# Reading a nanobody interface on a heme NO-binding protein, one substitution at a time

A helix on the target presents a phenylalanine ring, with a leucine and a proline on either side and a glutamate in the loop just before. The target is a heme NO-binding domain-containing protein from Myxococcota, and the binder is a nanobody. Every structure and binding outcome here is computed, not measured.

Target sequence: MRHVRGVLFVDYVRMLRSQKSVDWNKHLAPEDLPYLRMHIDPAEWYPMASFERMGNAILATVTRGELFPVQLWGRYSAAQLRAANPMLLAPNNPPETLSRFRVLRQTFFDFDALDVPLLHDDEVHIVVRYYMGTPAEEAAAYQTMGFFEGLLELAGARDVRAMFQDKSWEGDPRTLLVIRWTPPSPR

Starting nanobody: EVQLVESGGGLVKPGGSLRLSCAASGFTLSERSMFWFRQAPGKEREFVSAILTSGAIFYADSVKGRFTISRDNAKNSLYLQMNSLRAEDTAVYYCVTYVKRRGENIQYWGQGTLVTVSS

Structure prediction before any mutation:
Amino acid sequence: MRHVRGVLFVDYVRMLRSQKSVDWNKHLAPEDLPYLRMHIDPAEWYPMASFERMGNAILATVTRGELFPVQLWGRYSAAQLRAANPMLLAPNNPPETLSRFRVLRQTFFDFDALDVPLLHDDEVHIVVRYYMGTPAEEAAAYQTMGFFEGLLELAGARDVRAMFQDKSWEGDPRTLLVIRWTPPSPR
Amino acid sequence: EVQLVESGGGLVKPGGSLRLSCAASGFTLSERSMFWFRQAPGKEREFVSAILTSGAIFYADSVKGRFTISRDNAKNSLYLQMNSLRAEDTAVYYCVTYVKRRGENIQYWGQGTLVTVSS
Repeated sequence: MRHVRGVLFVDYVRMLRSQKSVDWNKHLAPEDLPYLRMHIDPAEWYPMASFERMGNAILATVTRGELFPVQLWGRYSAAQLRAANPMLLAPNNPPETLSRFRVLRQTFFDFDALDVPLLHDDEVHIVVRYYMGTPAEEAAAYQTMGFFEGLLELAGARDVRAMFQDKSWEGDPRTLLVIRWTPPSPR
Repeated sequence: EVQLVESGGGLVKPGGSLRLSCAASGFTLSERSMFWFRQAPGKEREFVSAILTSGAIFYADSVKGRFTISRDNAKNSLYLQMNSLRAEDTAVYYCVTYVKRRGENIQYWGQGTLVTVSS
């Protein structure tokens, strides 16, 4: 069974809690509902299936399928993750920061959720392996894009440009995210 | 053609209030999610507030409780009421929306309005 670390899980739970007018019984599985009332420990492991259903519920109700707000949420998540994990950020060094993330990703997921097949001074390739159907798969990809855009900017990258080269929700065999940037100015 | 024009910026003392407006043309404001961003001198653009098509409203932690986003659909306008202003709120404020065209998210930014909080 796949799990996600509480440091990521708690953001979804907080989003659900903030939407007081929504009847979550109508959008979540019965096993998900206790998470709305309990303490979420950032250091513990939580079911990835619950995380995915919560993401789908948020997409359906809060964003109503809009992808740009999901991408912005990804940027916010990068800042929160850096705050919780100060060692993640190599100041003014985008490739080192991504290399640190590549090492640390197993502390966030206990399965192969993301892969980084290419990492250069000004370019990275990221394979997204979320096991969700459309539209959740597309939304998860855009949240991931926002996350890496945010992380790169925190690390000093300028003119960050992200695109999907392969899109599994459009029938491609994988989702491949390609990001290019201008490195930080020397000194 | 989509246009966003911000106004209402100016000089205000700490603790003061200011109301920013954004006049939208070329689209119906209530049919799109609307955003406020700001950029302080020497810093990256930063999220301030959003009102989504669902009616969901969000604020950056730094402004929560002090700023209020709203819209007037009859005037096709977005507002940001800023109370208890602080020196760190000094920035150019931008009204932002997006549209999905041919599978791409295209962002539209206004030219911005300057808010200066200074004693």

Residues are numbered sequentially along each chain, without an antibody numbering scheme. The target's phenylalanine is F68, and in the starting model the binder's F35, Y98 and Q107 lie against it. The glutamate, E66, takes hydrogen bonds from the binder's S33, T53 and Y98, which belong to the binding loops CDR1, CDR2 and CDR3 respectively. Each variant is made from the best design so far and compared with it.

## N105T

Would you keep the N105T variant or drop it?

Prediction: Drop it; modelled binding suffers badly. The binder's N105, in CDR3, only grazes the target's L67, F68, Q71 and Y142, yet with threonine the nanobody has no reliable placement. Threonine branches next to the backbone and may suit the loop's shape poorly, although such faint contacts do not explain so large a loss.

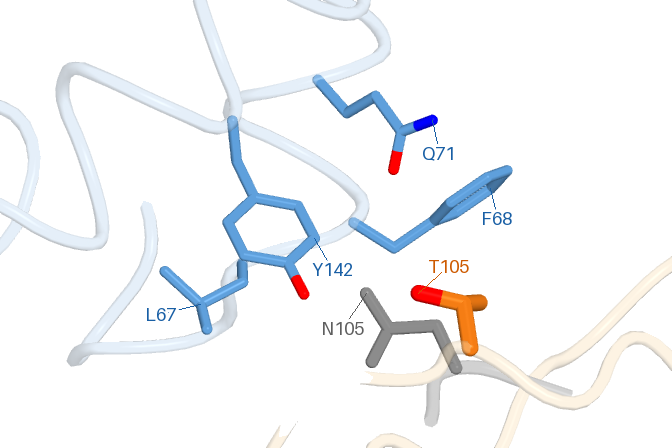
N105T beside the target's L67, F68, Q71 and Y142, with the old side chain gray, the new one orange and target residues blue. These views use one predicted model apiece and draw its polar contacts as dashes; the text counts only contacts that most of the models share.

## N105D

How would you characterise the impact of N105D on the bound state?

Prediction: The computed bound state is greatly stabilised. Where asparagine only brushes the target, aspartate makes a hydrogen bond to the backbone of the target's F68. The side chains are nearly the same shape, so the likely advantage is that a carboxylate is a stronger acceptor for a backbone NH. In CDR2, the binder's S54 also gains contact with the target's V62. N105D is carried forward.

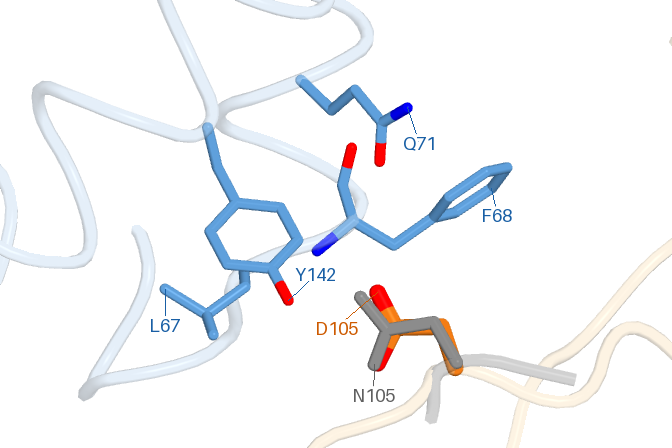
N105D with the target's L67, F68, Q71 and Y142.

## S33R

So if you introduce S33R, does binding go down?

Prediction: Yes, it is expected to drop steeply. The binder's S33, in CDR1, hydrogen-bonds to the target's E66. Arginine might look like a natural partner for glutamate, but the variant yields no trustworthy complex. A position within serine's reach of E66 probably has too little room for so long a side chain. Serine stays.

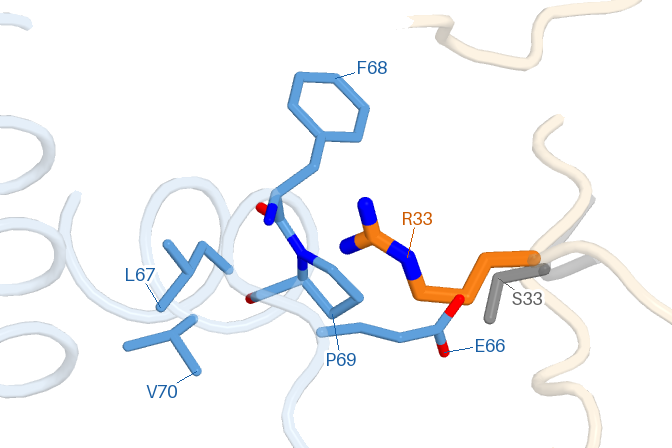
S33R laid onto the earlier design's pose, with the target's E66, L67, F68, P69 and V70.

## K100Y

Is K100Y a neutral change as far as binding goes?

Prediction: No, it is strongly detrimental in the model. The binder's K100, in CDR3, rests against the target's L67 and forms a salt bridge with E138. With tyrosine, the binding arrangement becomes uncertain. Lysine offers a flexible hydrocarbon stem and a positive tip, a combination that a bulky, uncharged ring presumably cannot replace. K100 is retained.

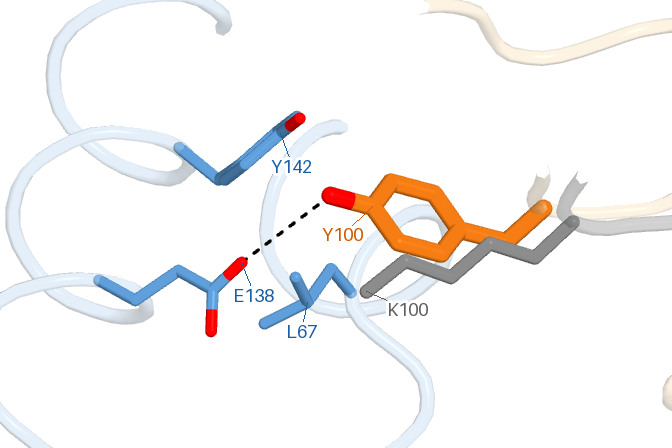
K100Y near the target's L67, E138 and Y142.

## Q107L

Would you keep Q107L or drop it?

Prediction: Keep it; predicted binding improves. Both glutamine and leucine at this CDR3 position lie against the target's F68, so the partner is unchanged. A nonpolar side chain probably covers the aromatic ring more favorably than an amide that must give up contact with water. The gain comes even though this model loses the salt bridge from the binder's K100 to the target's E138. The best design so far is now N105D/Q107L.

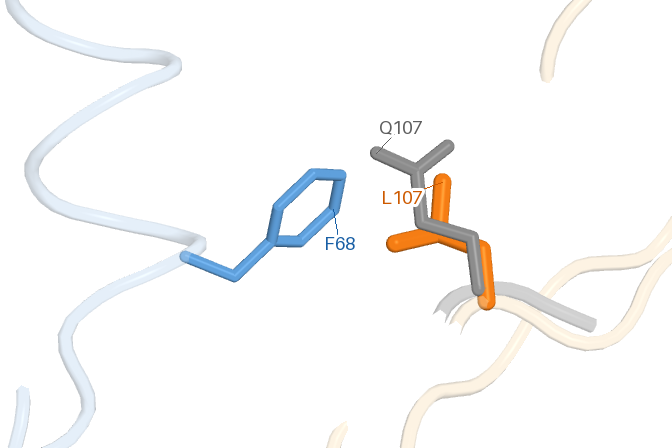
Q107L next to the target's F68.

## F58L

What does F58L do to the bound state?

Prediction: The modelled bound state is about as stable as before. In CDR2, the binder's F58 touches the target's M15 and V62. Leucine keeps M15 and loses V62, while the binder's A56 picks up contact with V62. That exchange may explain why a smaller hydrophobic residue is tolerated. With no clear benefit, the substitution is not adopted.

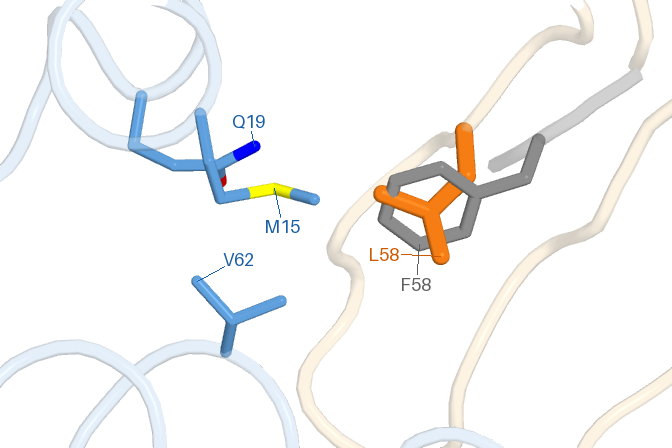
F58L with the target's M15, Q19 and V62.

## I57T

If you introduce I57T, does binding go down?

Prediction: No, computed binding holds roughly steady. Neither isoleucine nor threonine at this CDR2 position makes lasting contact with the target, which plausibly accounts for the indifference. The hydrogen bond between the binder's T53 and the target's E66 disappears without an evident cost. The best design so far keeps I57.

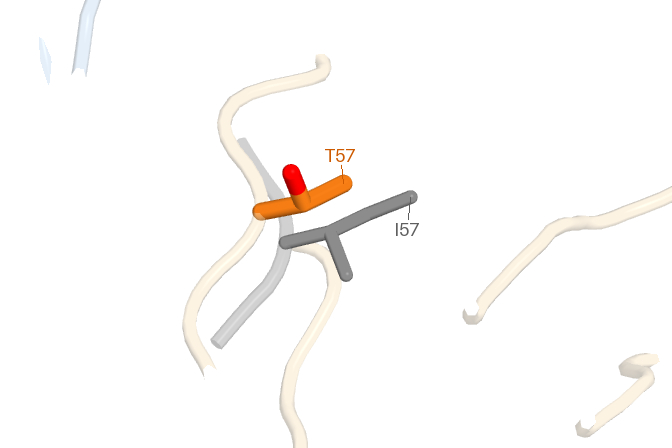
I57T, with no target residue close enough to be drawn.

## Y98R

Is Y98R neutral for binding?

Prediction: No, it is predicted to be very harmful. The binder's Y98, in CDR3, hydrogen-bonds to the target's E66 and fits against E66, F68 and P69. The arginine variant cannot be placed on the target with any certainty. Although its charge complements glutamate, it probably fails to reproduce a ring that fills the nonpolar space while holding a hydroxyl in position. Y98 stays.

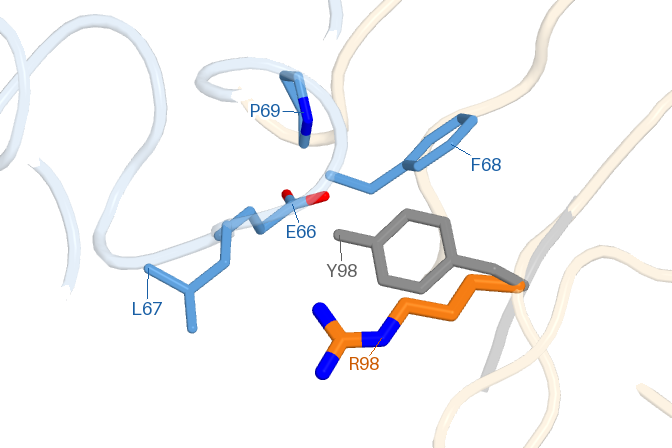
Y98R superimposed on the earlier design's pose, with the target's E66, L67, F68 and P69.

## L52F

Should the L52F variant be kept or dropped?

Prediction: Drop it; expected binding is far poorer. The binder's L52, in CDR2, nestles among the target's V62, T63 and P69, whereas phenylalanine leaves no convincing bound arrangement. Both residues are hydrophobic, so the likely problem is shape: a broad, rigid ring may not fit the space that leucine occupies.

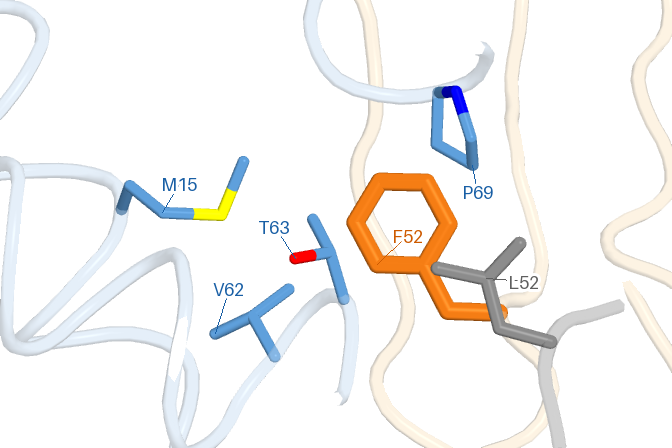
L52F among the target's M15, V62, T63 and P69.

## S54W

How would you describe the effect of S54W on the bound state?

Prediction: The computed bound state is severely destabilised. The binder's S54, in CDR2, hydrogen-bonds to the backbone of the target's V62 and lies against R64. With tryptophan, no dependable complex emerges. The substitution removes the hydroxyl and probably crowds a spot where the binder comes close to the target's main chain. It is set aside.

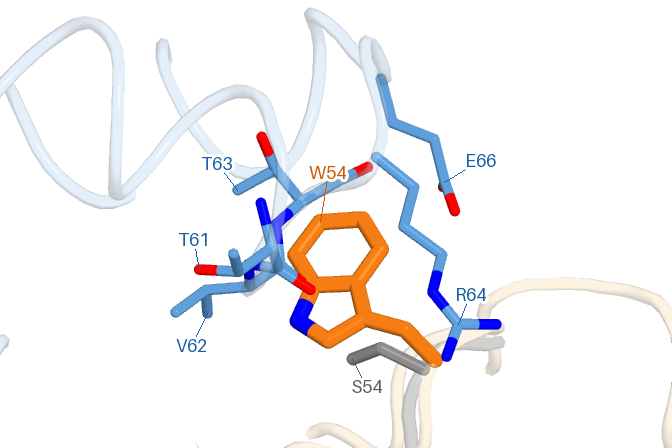
S54W laid onto the earlier design's pose, with the target's T61, V62, T63, R64 and E66.

## L107E

So if you make L107E, does binding fall?

Prediction: Yes, modelled binding falls sharply. Glutamate at this CDR3 position still lies against the target's F68, as leucine and glutamine do, so the mere presence of a contact cannot explain the outcome. Leucine ranks above glutamine and far above glutamate, which suggests that the ring favors a nonpolar neighbor and that shielding a charge from water here is costly. L107 stays.

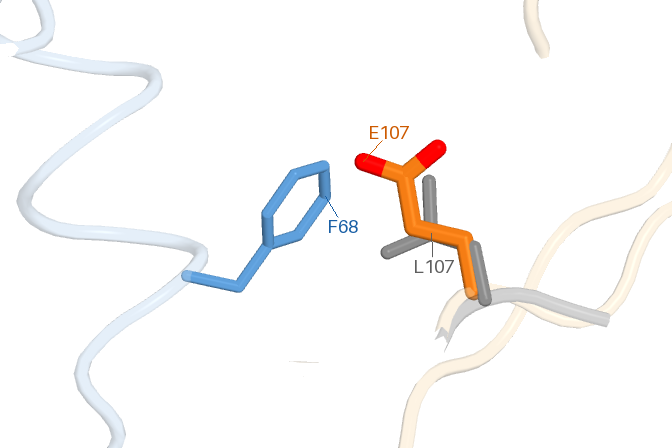
L107E beside the target's F68.

## S54I

Is S54I a neutral substitution where binding is concerned?

Prediction: No, its computed effect is highly detrimental. Isoleucine has no hydroxyl to replace serine's hydrogen bond to the backbone of the target's V62, and the nanobody's position becomes unreliable. Since it fares badly despite being much smaller than tryptophan, this site may need the hydrogen bond, a very small side chain, or both. S54 is retained.

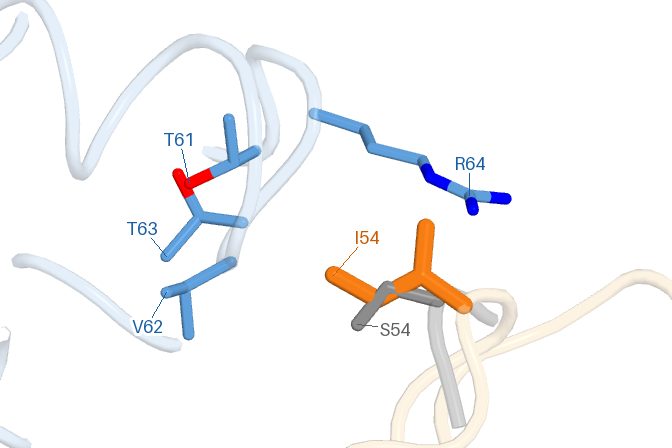
S54I overlaid on the earlier design's pose, with the target's T61, V62, T63 and R64.

## S33N

Would you keep the S33N variant or let it go?

Prediction: Let it go; predicted binding suffers. Asparagine only skims the target's E66 and P69, without the hydrogen bond that serine makes to E66. The binder's T53 also loses its bond to that glutamate, and the binder's D105 now sits near it, negative charge beside negative charge. Being polar is apparently not enough at position 33, where length and geometry seem to matter too.

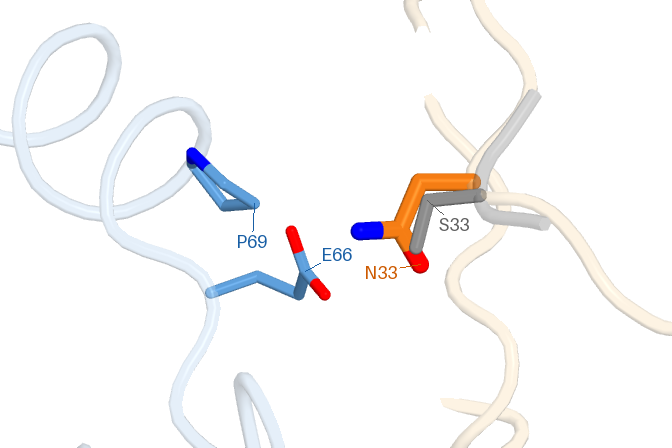
S33N with the target's E66 and P69.

## S33R in the N105D/Q107L design

With leucine now at binder position 107, how would you characterise the impact of S33R on the bound state?

Prediction: The modelled bound state is again greatly destabilised. Serine's hydrogen bond to the target's E66 is given up, and no credible arrangement replaces it. Together with the asparagine result, this suggests that position 33 needs a short hydrogen-bond donor. Serine stays.

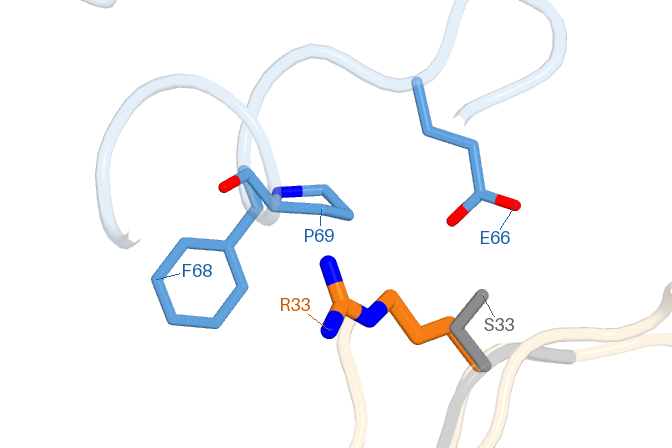
S33R placed onto the earlier design's pose, with the target's E66, F68 and P69.

## Y98H

Does binding go down if you introduce Y98H?

Prediction: Yes, it is expected to drop a long way. Histidine is aromatic and can donate a hydrogen bond, yet the variant has no well-defined place on the target. It is shorter than tyrosine and may be unable to reach the target's E66 while covering F68 and P69. As with arginine, supplying part of tyrosine's chemistry seems insufficient, and Y98 is kept.

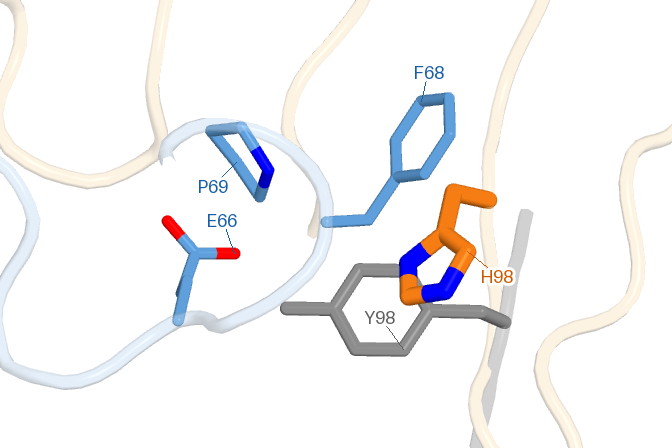
Y98H near the target's E66, F68 and P69.

## D105L

Is D105L a neutral change as far as binding goes?

Prediction: No, it is strongly beneficial in the model. In the N105D/Q107L design, the binder's D105 only brushes the target's L67 and F68, and its earlier backbone hydrogen bond is not seen. Leucine settles against the target's L67, F68 and Y142, a largely nonpolar patch that it probably buries more effectively. Aspartate and leucine thus appear to help this position in different ways.

Elsewhere, the binder's framework residue F37 gains contact with the target's F68, and the binder's K100 with the target's L67. The improvement survives the loss of the bond from the binder's T53 to the target's E66, and a close approach of like charges between the binder's E44 and the target's D159. D105L is carried forward.

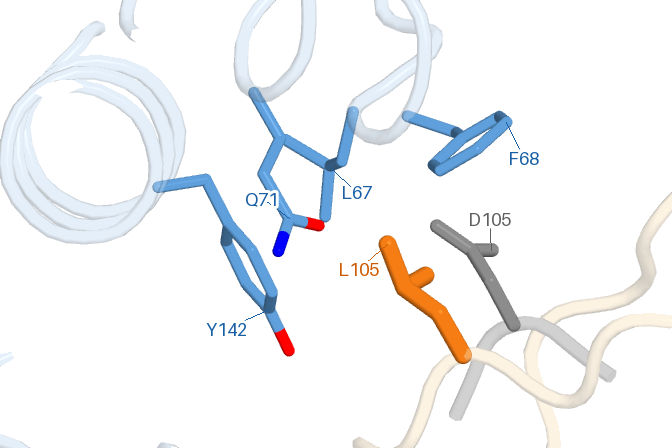
D105L with the target's L67, F68, Q71 and Y142.

## S54E

Would you keep the S54E variant or drop it?

Prediction: Drop it; computed binding suffers heavily. Glutamate still touches the target's R64, but forms no salt bridge with it and loses the hydrogen bond to the V62 backbone. The binder's L52 also loses contact with the target's V62 and T63. New contacts from the binder's F35 to the target's P69, and from its T53 to the target's E66, do not compensate. Like tryptophan and isoleucine, glutamate is larger than serine and lacks its hydroxyl, which may keep CDR2 from seating closely.

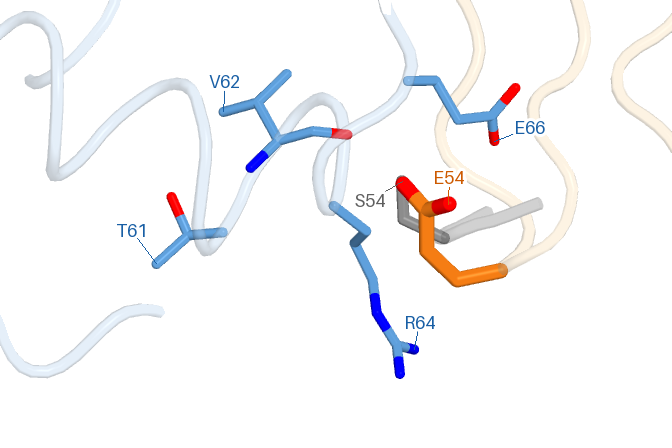
S54E beside the target's T61, V62, R64 and E66.

## The resulting design

The best design overall differs from the start by N105L/Q107L. It ranks far above the starting nanobody, and its interface is predicted with confidence.

Final nanobody: EVQLVESGGGLVKPGGSLRLSCAASGFTLSERSMFWFRQAPGKEREFVSAILTSGAIFYADSVKGRFTISRDNAKNSLYLQMNSLRAEDTAVYYCVTYVKRRGELILYWGQGTLVTVSS

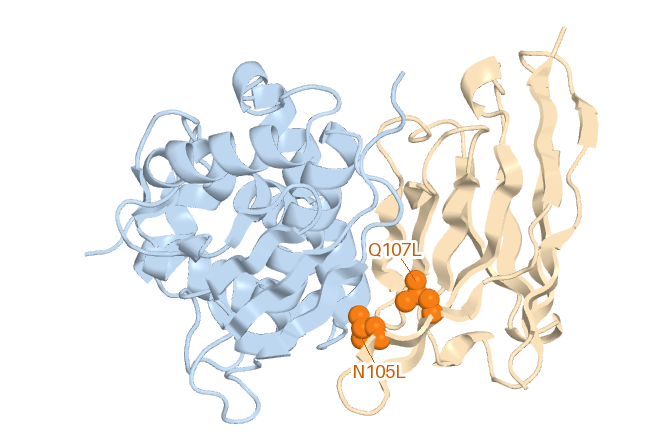
The whole final complex, with the target pale blue, the binder pale orange and the side chains changed by N105L/Q107L as orange spheres.

## What this target wants from a binder

The predictions favor a nonpolar cover over the target's F68 and its neighbors. Leucine at binder position 107 meets F68, and leucine at 105 spans L67, F68 and Y142. The binder's F35, F37 and F47 extend the cover to the target's L72, and the backbone of its G103 hydrogen-bonds to the target's Y142, though no variant tests these residues.

Around that patch, the predictions favor closely fitted side chains: a small serine at 33 and a tyrosine at 98 for the target's E66, a serine at 54 for the V62 backbone, and a leucine at 52 among V62, T63 and P69. Lysine is preferred to tyrosine at 100, and in the final model it again pairs with the target's E138. There is more freedom at binder positions 57 and 58, which tolerate threonine and leucine respectively, and the hydrogen bond from T53 appears dispensable.

The models argue against larger residues at binder positions 33, 52 and 54, arginine or histidine at 98, threonine at 105, and a negative charge at 107. They also caution against adding a charge simply because the target has an opposite one nearby: arginine near E66 and glutamate near R64 both rank far below the neutral residues they replace.